Client: How does my starting design, a 66-residue minibinder, sit on its target, an IS200/IS605 family transposase?

Target: MAEYSDIRTGRHCVFALHAHLVFVTKFRHRVFTDAHLRRLEEIMRDVCADFEVELREFNGEDDHVHLLVNFPPKVALSRLVNSLKGVASRRMRQEFPELARHYYRASKLWSGSYFAGSVGGAPLSIVRQYIEQQTRPV

Starting binder: DDELLFELLEYAISVARRLGPGASDREADRIAREAYRDLRRRGVPDDEARMMTRIFRNFLRFLMRR

Folding the sequences together gives this model.
């Protein structure tokens, strides 16, 4: 899991902060084609690179995308997300007339909110846990 | 609207933590079917419940493959 890009500073330990991001299209309309998704991935990767963030995974369907990003603690996640959504909205509407026409009045590609969550620290891990219910009297 | 979907996505992370790596697509599908039924019991319209569950299932399967 750990890659070279996870090692950023001198003698300090690797900082591998991971976030899963989900962006949904404005109005949840099913507008993305495969060509749109391929271009979105390129754009999202470029934005991540500008922030010194690694785009580890990108996936999507016709009405949403989800990303796994690996970022250093100095990056404010909200600033990264604002740039990802904003740059993608502008460039996709500029490059794909059908998207510009579809969202002419809204002038936005994405819903205003987004999901951000983390499964674990560095390296990314998934932990099984049980929630035991202790409400029954003996 | 978006709040309920995001609750499901948080739940998907919780499920992935609980099940661990290597859980099957069959288990993800089962959990997604249960989520659909719960949304319907809460009064979510069928088309919206199907949409939310599709996003949930795809996200959960993605998390489980990592």
């Amino acid at each position: 899991m750990a890659e070279y890009s996870d090692i950023r500073t001198g003698r300090h330990c690797v900082f591998a902060l991971h976030a899963h991001l989900v962006f949904v299209t404005k109005f949840r309309h099913r507008v993305f084609t495969d060509a749109h998704l391929r271009r979105l991935e390129e754009i999202m990767r470029d934005v991540c690179a500008d922030f010194e963030v690694e785009l580890r995974e990108f996936n999507g369907e016709d009405d949403h995308v989800h990303l796994l990003v690996n970022f250093p603690p100095k990056v404010a996640l909200s600033r990264l997300v604002n740039s990802l959504k904003g740059v993608a909205s502008r460039r996709m509407r500029q490059e794909f007339p059908e998207l510009a026409r579809h969202y002419y009045r809204a002038s936005k590609l994405w819903s205003g909110s987004y999901f951000a969550g983390s499964v674990g620290g560095a390296p990314l891990s998934i932990v099984r846990q049980y929630i035991e219910q202790q409400t029954r009297p003996v | 609207d978006d709040e309920l979907l995001f609750e499901l996505l948080e739940y998907a992370i919780s499920v992935a933590r609980r099940l661990g790596p290597g859980a099957s697509d069959r288990e993800a599908d089962r959990i997604a079917r249960e989520a659909y039924r719960d949304l319907r019991r809460r009064g979510v319209p069928d088309d919206e419940a199907r949409m939310m569950t599709r996003i949930f299932r795809n996200f959960l399967r993605f998390l489980m493959r990592r």

Consultant: Every structure and effect on binding described here comes from computation, not experiment. The binder lays helices 1 and 3 across the target's strands and adjoining loops. On helix 1, Phe6, Leu9 and Ile13 gather around target Phe115. On helix 3, Ile55, Phe59, Phe62 and Leu63 cover a patch formed by target His20, His64 and His66. Salt bridges flank these contacts, including those from binder Asp2 and Glu48 to target Arg28.

Client: Binder Phe62 rests against target His20, Glu57 and His66. How does p.Phe62Met alter recognition of the target?

Consultant: Predicted recognition improves, and this design becomes the incumbent, the base for further edits. Met62 leaves target His20, keeps Glu57 and His66, and reaches Leu67 and Leu68. Binder Arg54 also gains a salt bridge to target Asp62. A flexible hydrophobic chain may fit this strand surface better than a rigid ring.

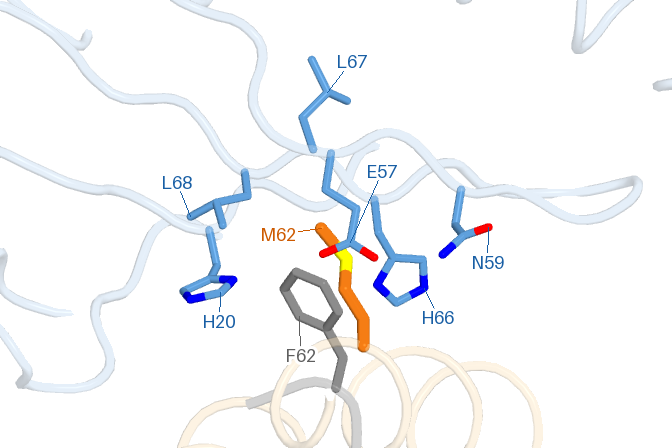
The p.Phe62Met site, with the old side chain gray, the new one orange, and target residues including Glu57, His66 and Leu68 blue. Here and below, any dashes link polar atoms that lie close in one sampled model; the description keeps to bonds found in a majority of the models.

Client: Is the effect of p.Met62Leu on affinity positive, negative or null, given that methionine's contacts with target Glu57, His66, Leu67 and Leu68?

Consultant: Essentially null in the prediction, so Met62 stays. Leucine touches target Asn59 and His66 instead. Either aliphatic chain seems to serve, so reaching the target's leucines is probably not essential.

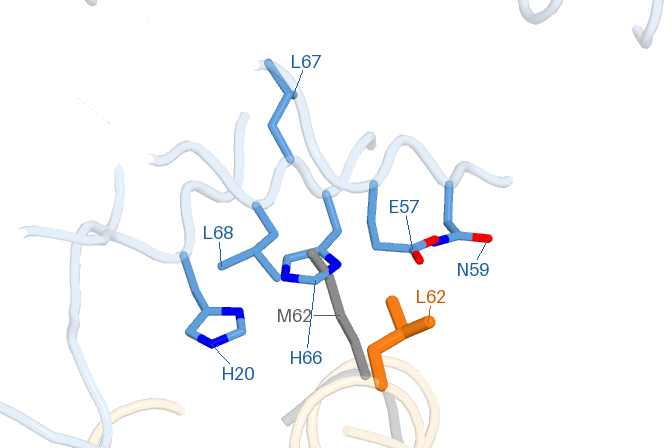
The p.Met62Leu site with target Glu57, Asn59, His66 and Leu68.

Client: Binder Glu3, on helix 1, has no steady target contact. Could p.Glu3Phe boost binding?

Consultant: No, predicted binding falls sharply, and Glu3 stays. The edited binder cannot be placed reliably, and the contacts don't explain why. One possibility is that an acidic residue helps stabilise the start of the helix.

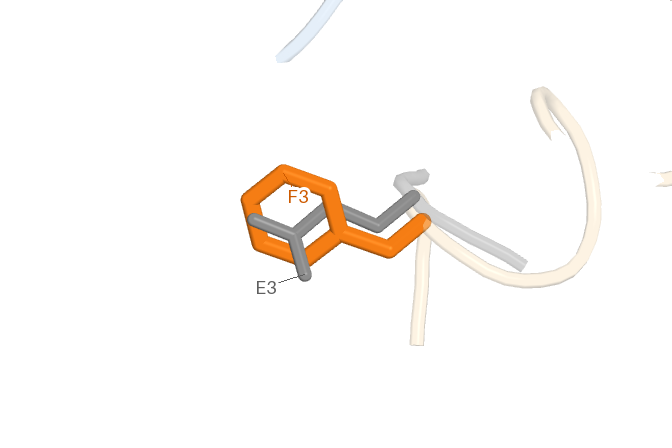
The p.Glu3Phe site, with the old binder laid onto the new pose and no target residue close enough to draw.

Client: I'm thinking about p.Glu10Gln, where the binder's glutamate lies against target Phe115. Worth it?

Consultant: Not for binding; little change is expected, and the incumbent stands. Gln10 only grazes that ring, while binder Ala16 loses target Val119 and binder Arg54 loses target Asp62. The charge at position 10 appears dispensable.

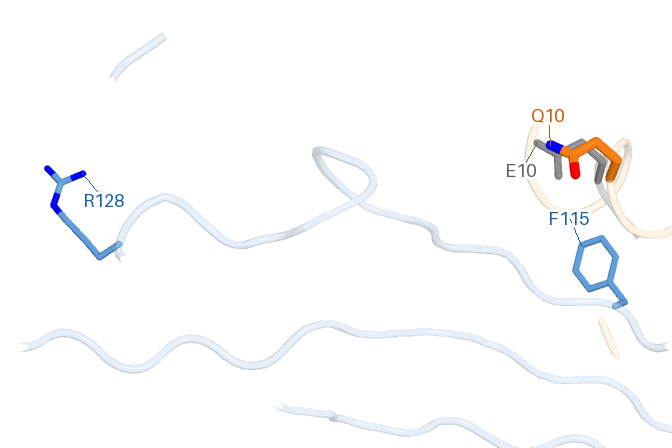
The p.Glu10Gln site with target Phe115 and Arg128.

Client: Back to binder Met62, on target Glu57, His66, Leu67 and Leu68. Would you expect p.Met62Arg to loosen the hold?

Consultant: Yes, the modelled hold loosens, so Met62 remains. No dependable pose emerges. Although target Glu57 offers an opposite charge nearby, the cost of taking arginine out of water may outweigh any pairing.

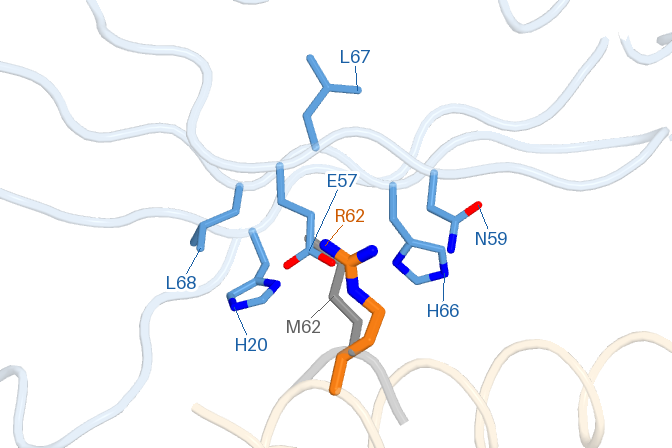
The p.Met62Arg site with target Glu57, His66, Leu67 and Leu68.

Client: Does p.Glu10Asn, replacing the glutamate on target Phe115 with a shorter amide, reduce affinity?

Consultant: No, predicted affinity stays about as it is, and Glu10 is kept. Asn10 brushes target Phe115 and Arg128, and the same Ala16 and Arg54 contacts drop away from the binder as with glutamine. Close packing here seems to add little.

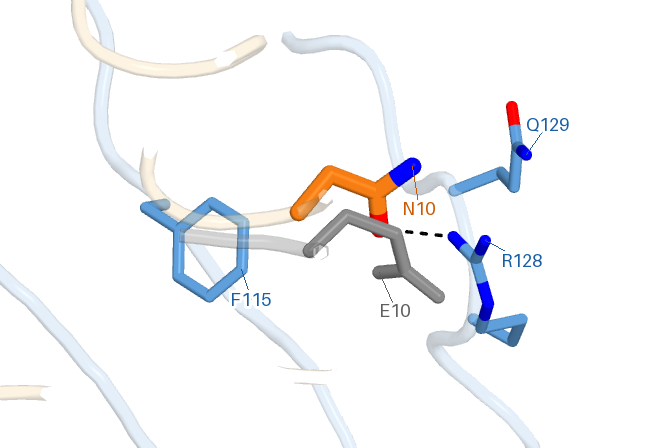
The p.Glu10Asn site with target Phe115, Arg128 and Gln129.

Client: Binder Leu63 touches target His20 and Val119. How does p.Leu63Tyr alter recognition?

Consultant: Recognition is predicted to worsen, so Leu63 stays. The binder's placement becomes uncertain. Perhaps a large ring with a polar tip cannot settle where the compact leucine does.

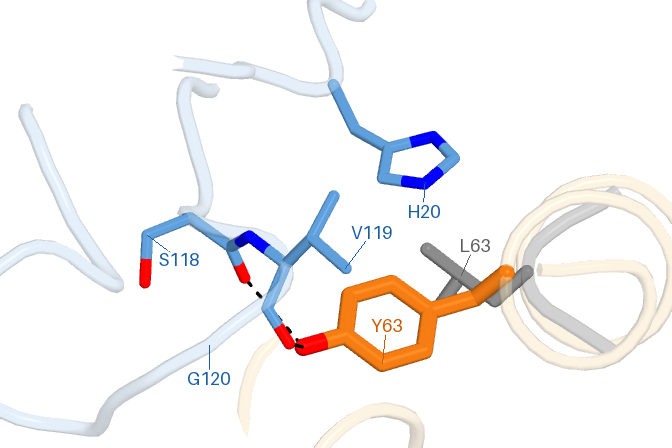
The p.Leu63Tyr site with target His20, Ser118, Val119 and Gly120.

Client: Binder Glu48 forms a salt bridge with target Arg28. Is the effect of p.Glu48Asp positive, negative or null?

Consultant: About null for computed affinity, leaving the incumbent in place. The shorter Asp48 has no steady partner, and binder Ala16 loses target Val119. The bridge seems expendable, perhaps because binder Asp2 also pairs with that arginine.

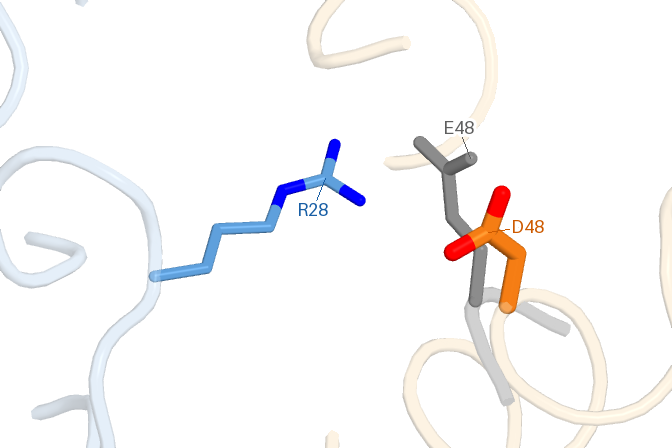
The p.Glu48Asp site with target Arg28.

Client: Binder Phe59 sits among target His20, Val22, His66 and Phe115. Could p.Phe59Ser boost binding?

Consultant: Yes, a large gain is predicted, and the incumbent now carries Ser59 with Met62. Serine hydrogen-bonds to target His20 and His66 and still nestles against His20. It gives up target Val22 and Phe115, and binder Asp1, Asp2 and Ala16 lose contacts with target Arg28, Ser111 and Val119, respectively. Histidines can donate and accept hydrogen bonds, so a small hydroxyl probably satisfies groups that the phenyl ring merely covers. It may also relieve crowding.

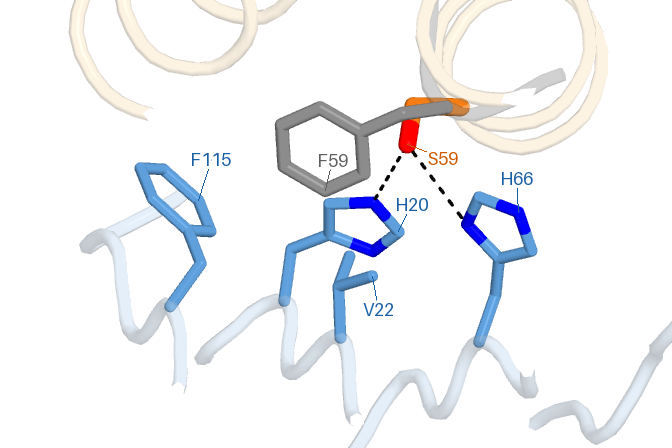
The p.Phe59Ser site with target His20, Val22, His66 and Phe115.

Client: In this incumbent, Met62 contacts target Glu57, Asn59 and His66. Is p.Met62Glu worth a trial?

Consultant: Probably not; binding is predicted to fall steeply, and Met62 is retained. There is no trustworthy pose to inspect. Repulsion from target Glu57 could contribute, but arginine also fares poorly, which suggests a need for nonpolar packing.

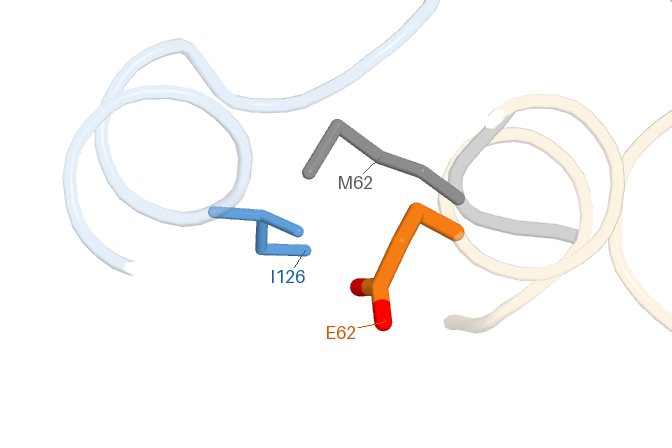
The p.Met62Glu site, with the old binder laid onto the new pose and target Ile126 drawn.

Client: Binder Ile55 leans on target His64. Would you expect p.Ile55Gln to loosen the hold?

Consultant: Yes, the predicted hold loosens greatly, so Ile55 stays. The binder finds no well-defined position. A polar amide is probably a poor substitute for isoleucine's hydrophobic surface against that ring.

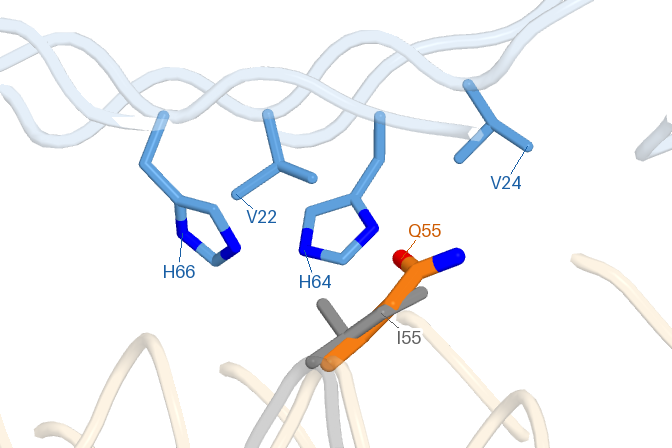
The p.Ile55Gln site with target Val22, Val24, His64 and His66.

Client: Does p.Leu63Ser reduce affinity? The binder's leucine still meets target His20 and Val119.

Consultant: Yes, computed affinity drops a long way, and Leu63 is kept. Ser63 loses target Val119 and scarcely reaches His20. Binder Met62 now touches that histidine, while binder Ser59 stops packing against it. Serine seems too small to span the gap between the target's strand and loop.

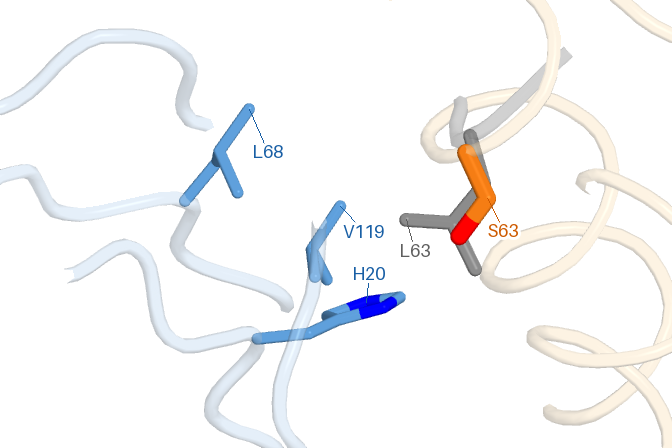
The p.Leu63Ser site with target His20, Leu68 and Val119.

Client: Binder Asp1 now only skims target Arg28. How does p.Asp1Pro alter recognition?

Consultant: Modelled recognition is about unchanged, so the incumbent holds. Pro1 makes the same glancing contact, and binder Arg66 loses its salt bridge to target Glu57. This terminal position probably contributes little.

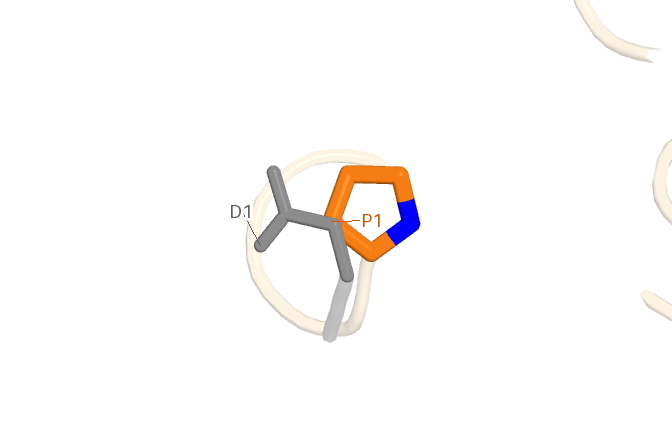
The p.Asp1Pro site, with no target residue close enough to draw.

Client: Binder Leu9 fits against target Val22 and Phe115. Is the effect of p.Leu9Phe positive, negative or null?

Consultant: Strongly negative, by prediction, and Leu9 stays. Phe9 keeps both partners and adds target His20 and Ala116, while binder Phe6 gains target Ile131. Those extra contacts don't account for the loss. The ring may crowd a space that leucine already fills.

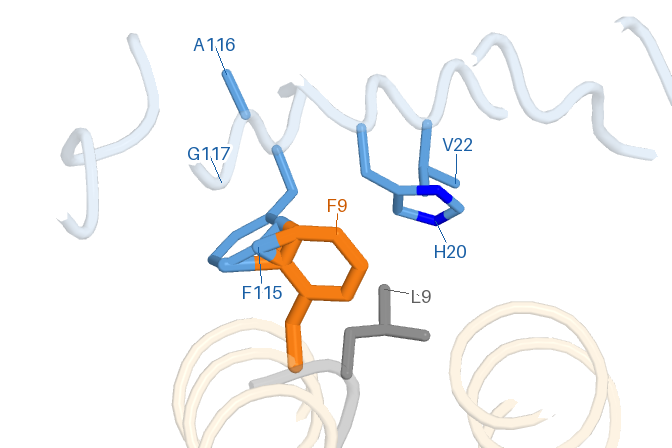
The p.Leu9Phe site with target His20, Val22, Phe115 and Ala116.

Client: Binder Ile13 lies over target Phe115 and Gly117. Could p.Ile13Tyr boost binding?

Consultant: No, much weaker binding is expected, so Ile13 remains. Tyr13 keeps those contacts, adds target Ser118, and hydrogen-bonds to target His20 and the Gly117 backbone. However, binder Glu10, Ser59 and Met62 lose packing against target Phe115, His20 and Asn59, respectively. The bulky ring may make its bonds at the expense of the surrounding fit.

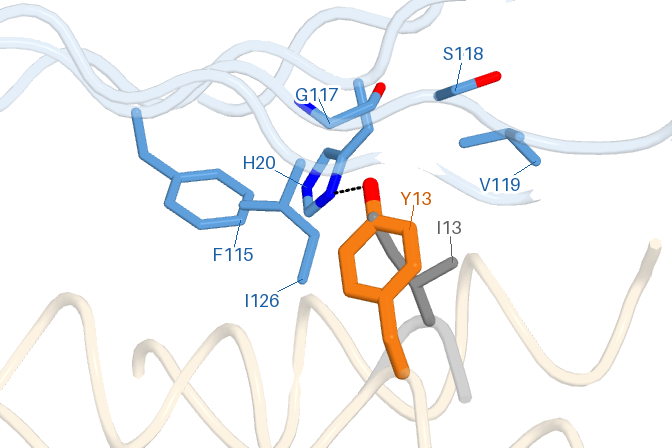
The p.Ile13Tyr site with target His20, Phe115, Gly117 and Ser118.

Client: I'm considering p.Leu63Lys, again at the leucine touching target His20 and Val119. Worth it?

Consultant: Probably not; a large fall in binding is predicted, and the incumbent is unchanged. No reliable arrangement of the complex appears. Taken with the tyrosine and serine trials, this suggests that the site prefers a medium-sized, nonpolar side chain.

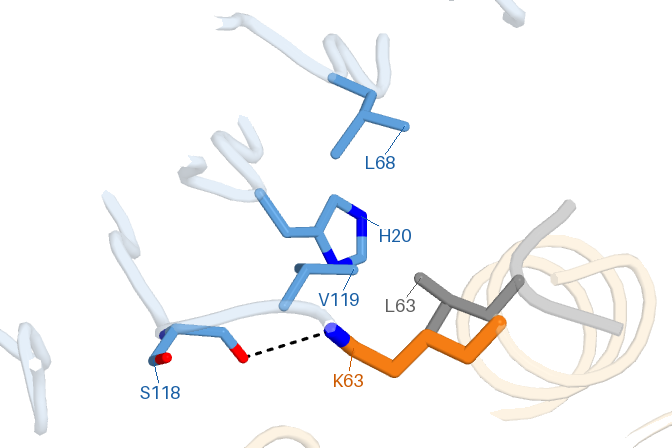
The p.Leu63Lys site with target His20, Leu68, Ser118 and Val119.

Client: Would you expect p.Ile13Val, at the isoleucine covering target Phe115 and Gly117, to loosen the hold?

Consultant: Yes, it loosens in the prediction, so Ile13 stays. Val13 retains target Phe115 but loses Gly117, although binder Asp1 and Asp2 regain hydrogen bonds to target Arg28 and Ser111. Glycine has no side chain to meet the binder halfway, so isoleucine's extra carbon probably supplies the reach without tyrosine's bulk.

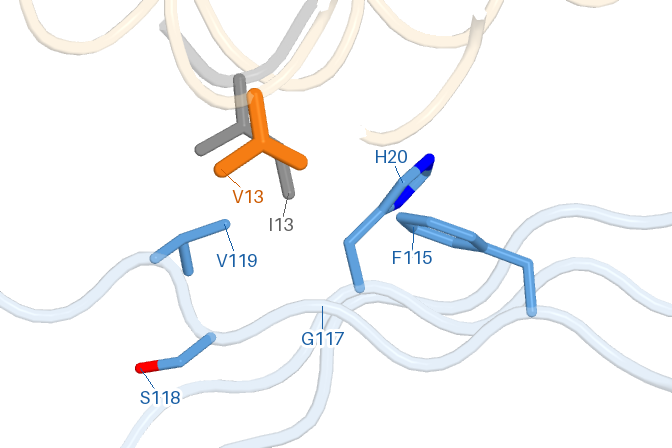
The p.Ile13Val site with target Phe115, Gly117, Ser118 and Val119.

Client: Does p.Ile55Ser reduce affinity, replacing the isoleucine beside target His64?

Consultant: Yes, predicted affinity is greatly reduced, and Ile55 is retained. Ser55 still touches target His64 and hydrogen-bonds to it and His66. Meanwhile, binder Arg54 loses its bridge to target Asp63, and binder Asn58 its bond to target His64. As with glutamine, polarity seems unable to replace hydrophobic bulk here, even though serine suits binder position 59, one helical turn away.

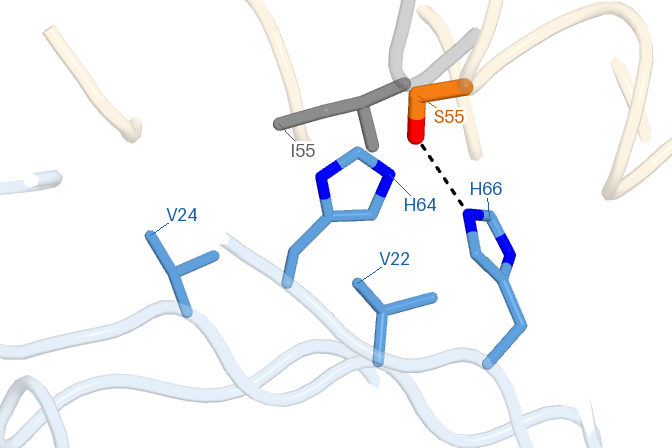
The p.Ile55Ser site with target Val22, Val24, His64 and His66.

Client: Binder Asn58 hydrogen-bonds to target Glu61 and His64 and touches His66. How does p.Asn58His alter recognition?

Consultant: Predicted recognition worsens, so Asn58 stays. His58 preserves those interactions and adds target Asn59 and Gly60, while binder Met62 shifts from target Asn59 to Leu67 and Leu68. The contacts offer no clear cause, though the larger ring may disturb how helix 3 sits.

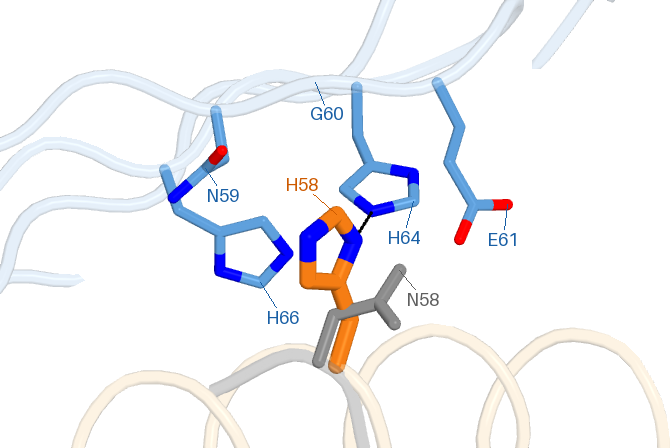
The p.Asn58His site with target Asn59, Gly60, Glu61, His64 and His66.

Client: Which design comes out best overall?

Consultant: The one carrying p.Phe62Met and p.Phe59Ser. It is predicted to bind far better than the start, and its interface is modelled with confidence.

Final binder: DDELLFELLEYAISVARRLGPGASDREADRIAREAYRDLRRRGVPDDEARMMTRIFRNSLRMLMRR

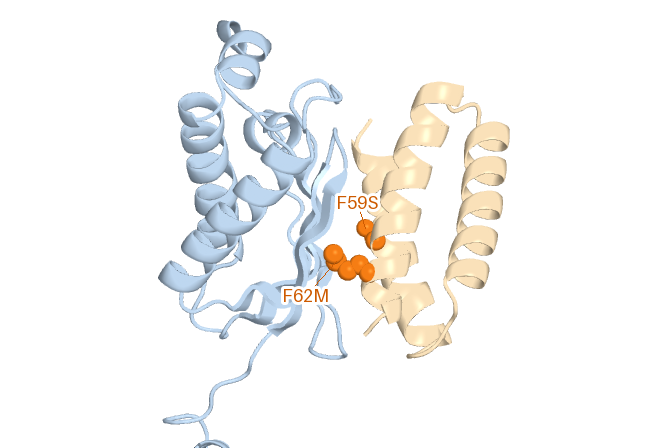
The whole final complex, with the target pale blue, the binder pale orange, and side chains that differ from the start as orange spheres.

Client: So what does this target want from a binder?

Consultant: The predictions favor a small hydrogen-bonding residue surrounded by well-fitted aliphatic ones. On binder helix 3, that means serine at 59, facing target His20 and His66, with isoleucine at 55, methionine or leucine at 62, and leucine at 63. Binder Asn58 adds compact polar links to target Glu61 and His64. On helix 1, they favor Leu9 and Ile13 against target Phe115. Binder Phe6 and the salt bridges from Asp2, Arg54, Arg65 and Arg66 also line the interface, but no trial edits those residues.

The predictions argue against aromatic rings at binder positions 9, 13, 59, 62 and 63, charge at 62, polar replacements at 55 and 63, shortening Ile13 and enlarging Asn58. Positions 1, 10 and 48 tolerate the edits tried, whereas phenylalanine at 3 is costly despite Glu3 having no steady partner. Extra contacts alone are a poor guide: the predictions favor matching each side chain's size and polarity to its own patch of the target.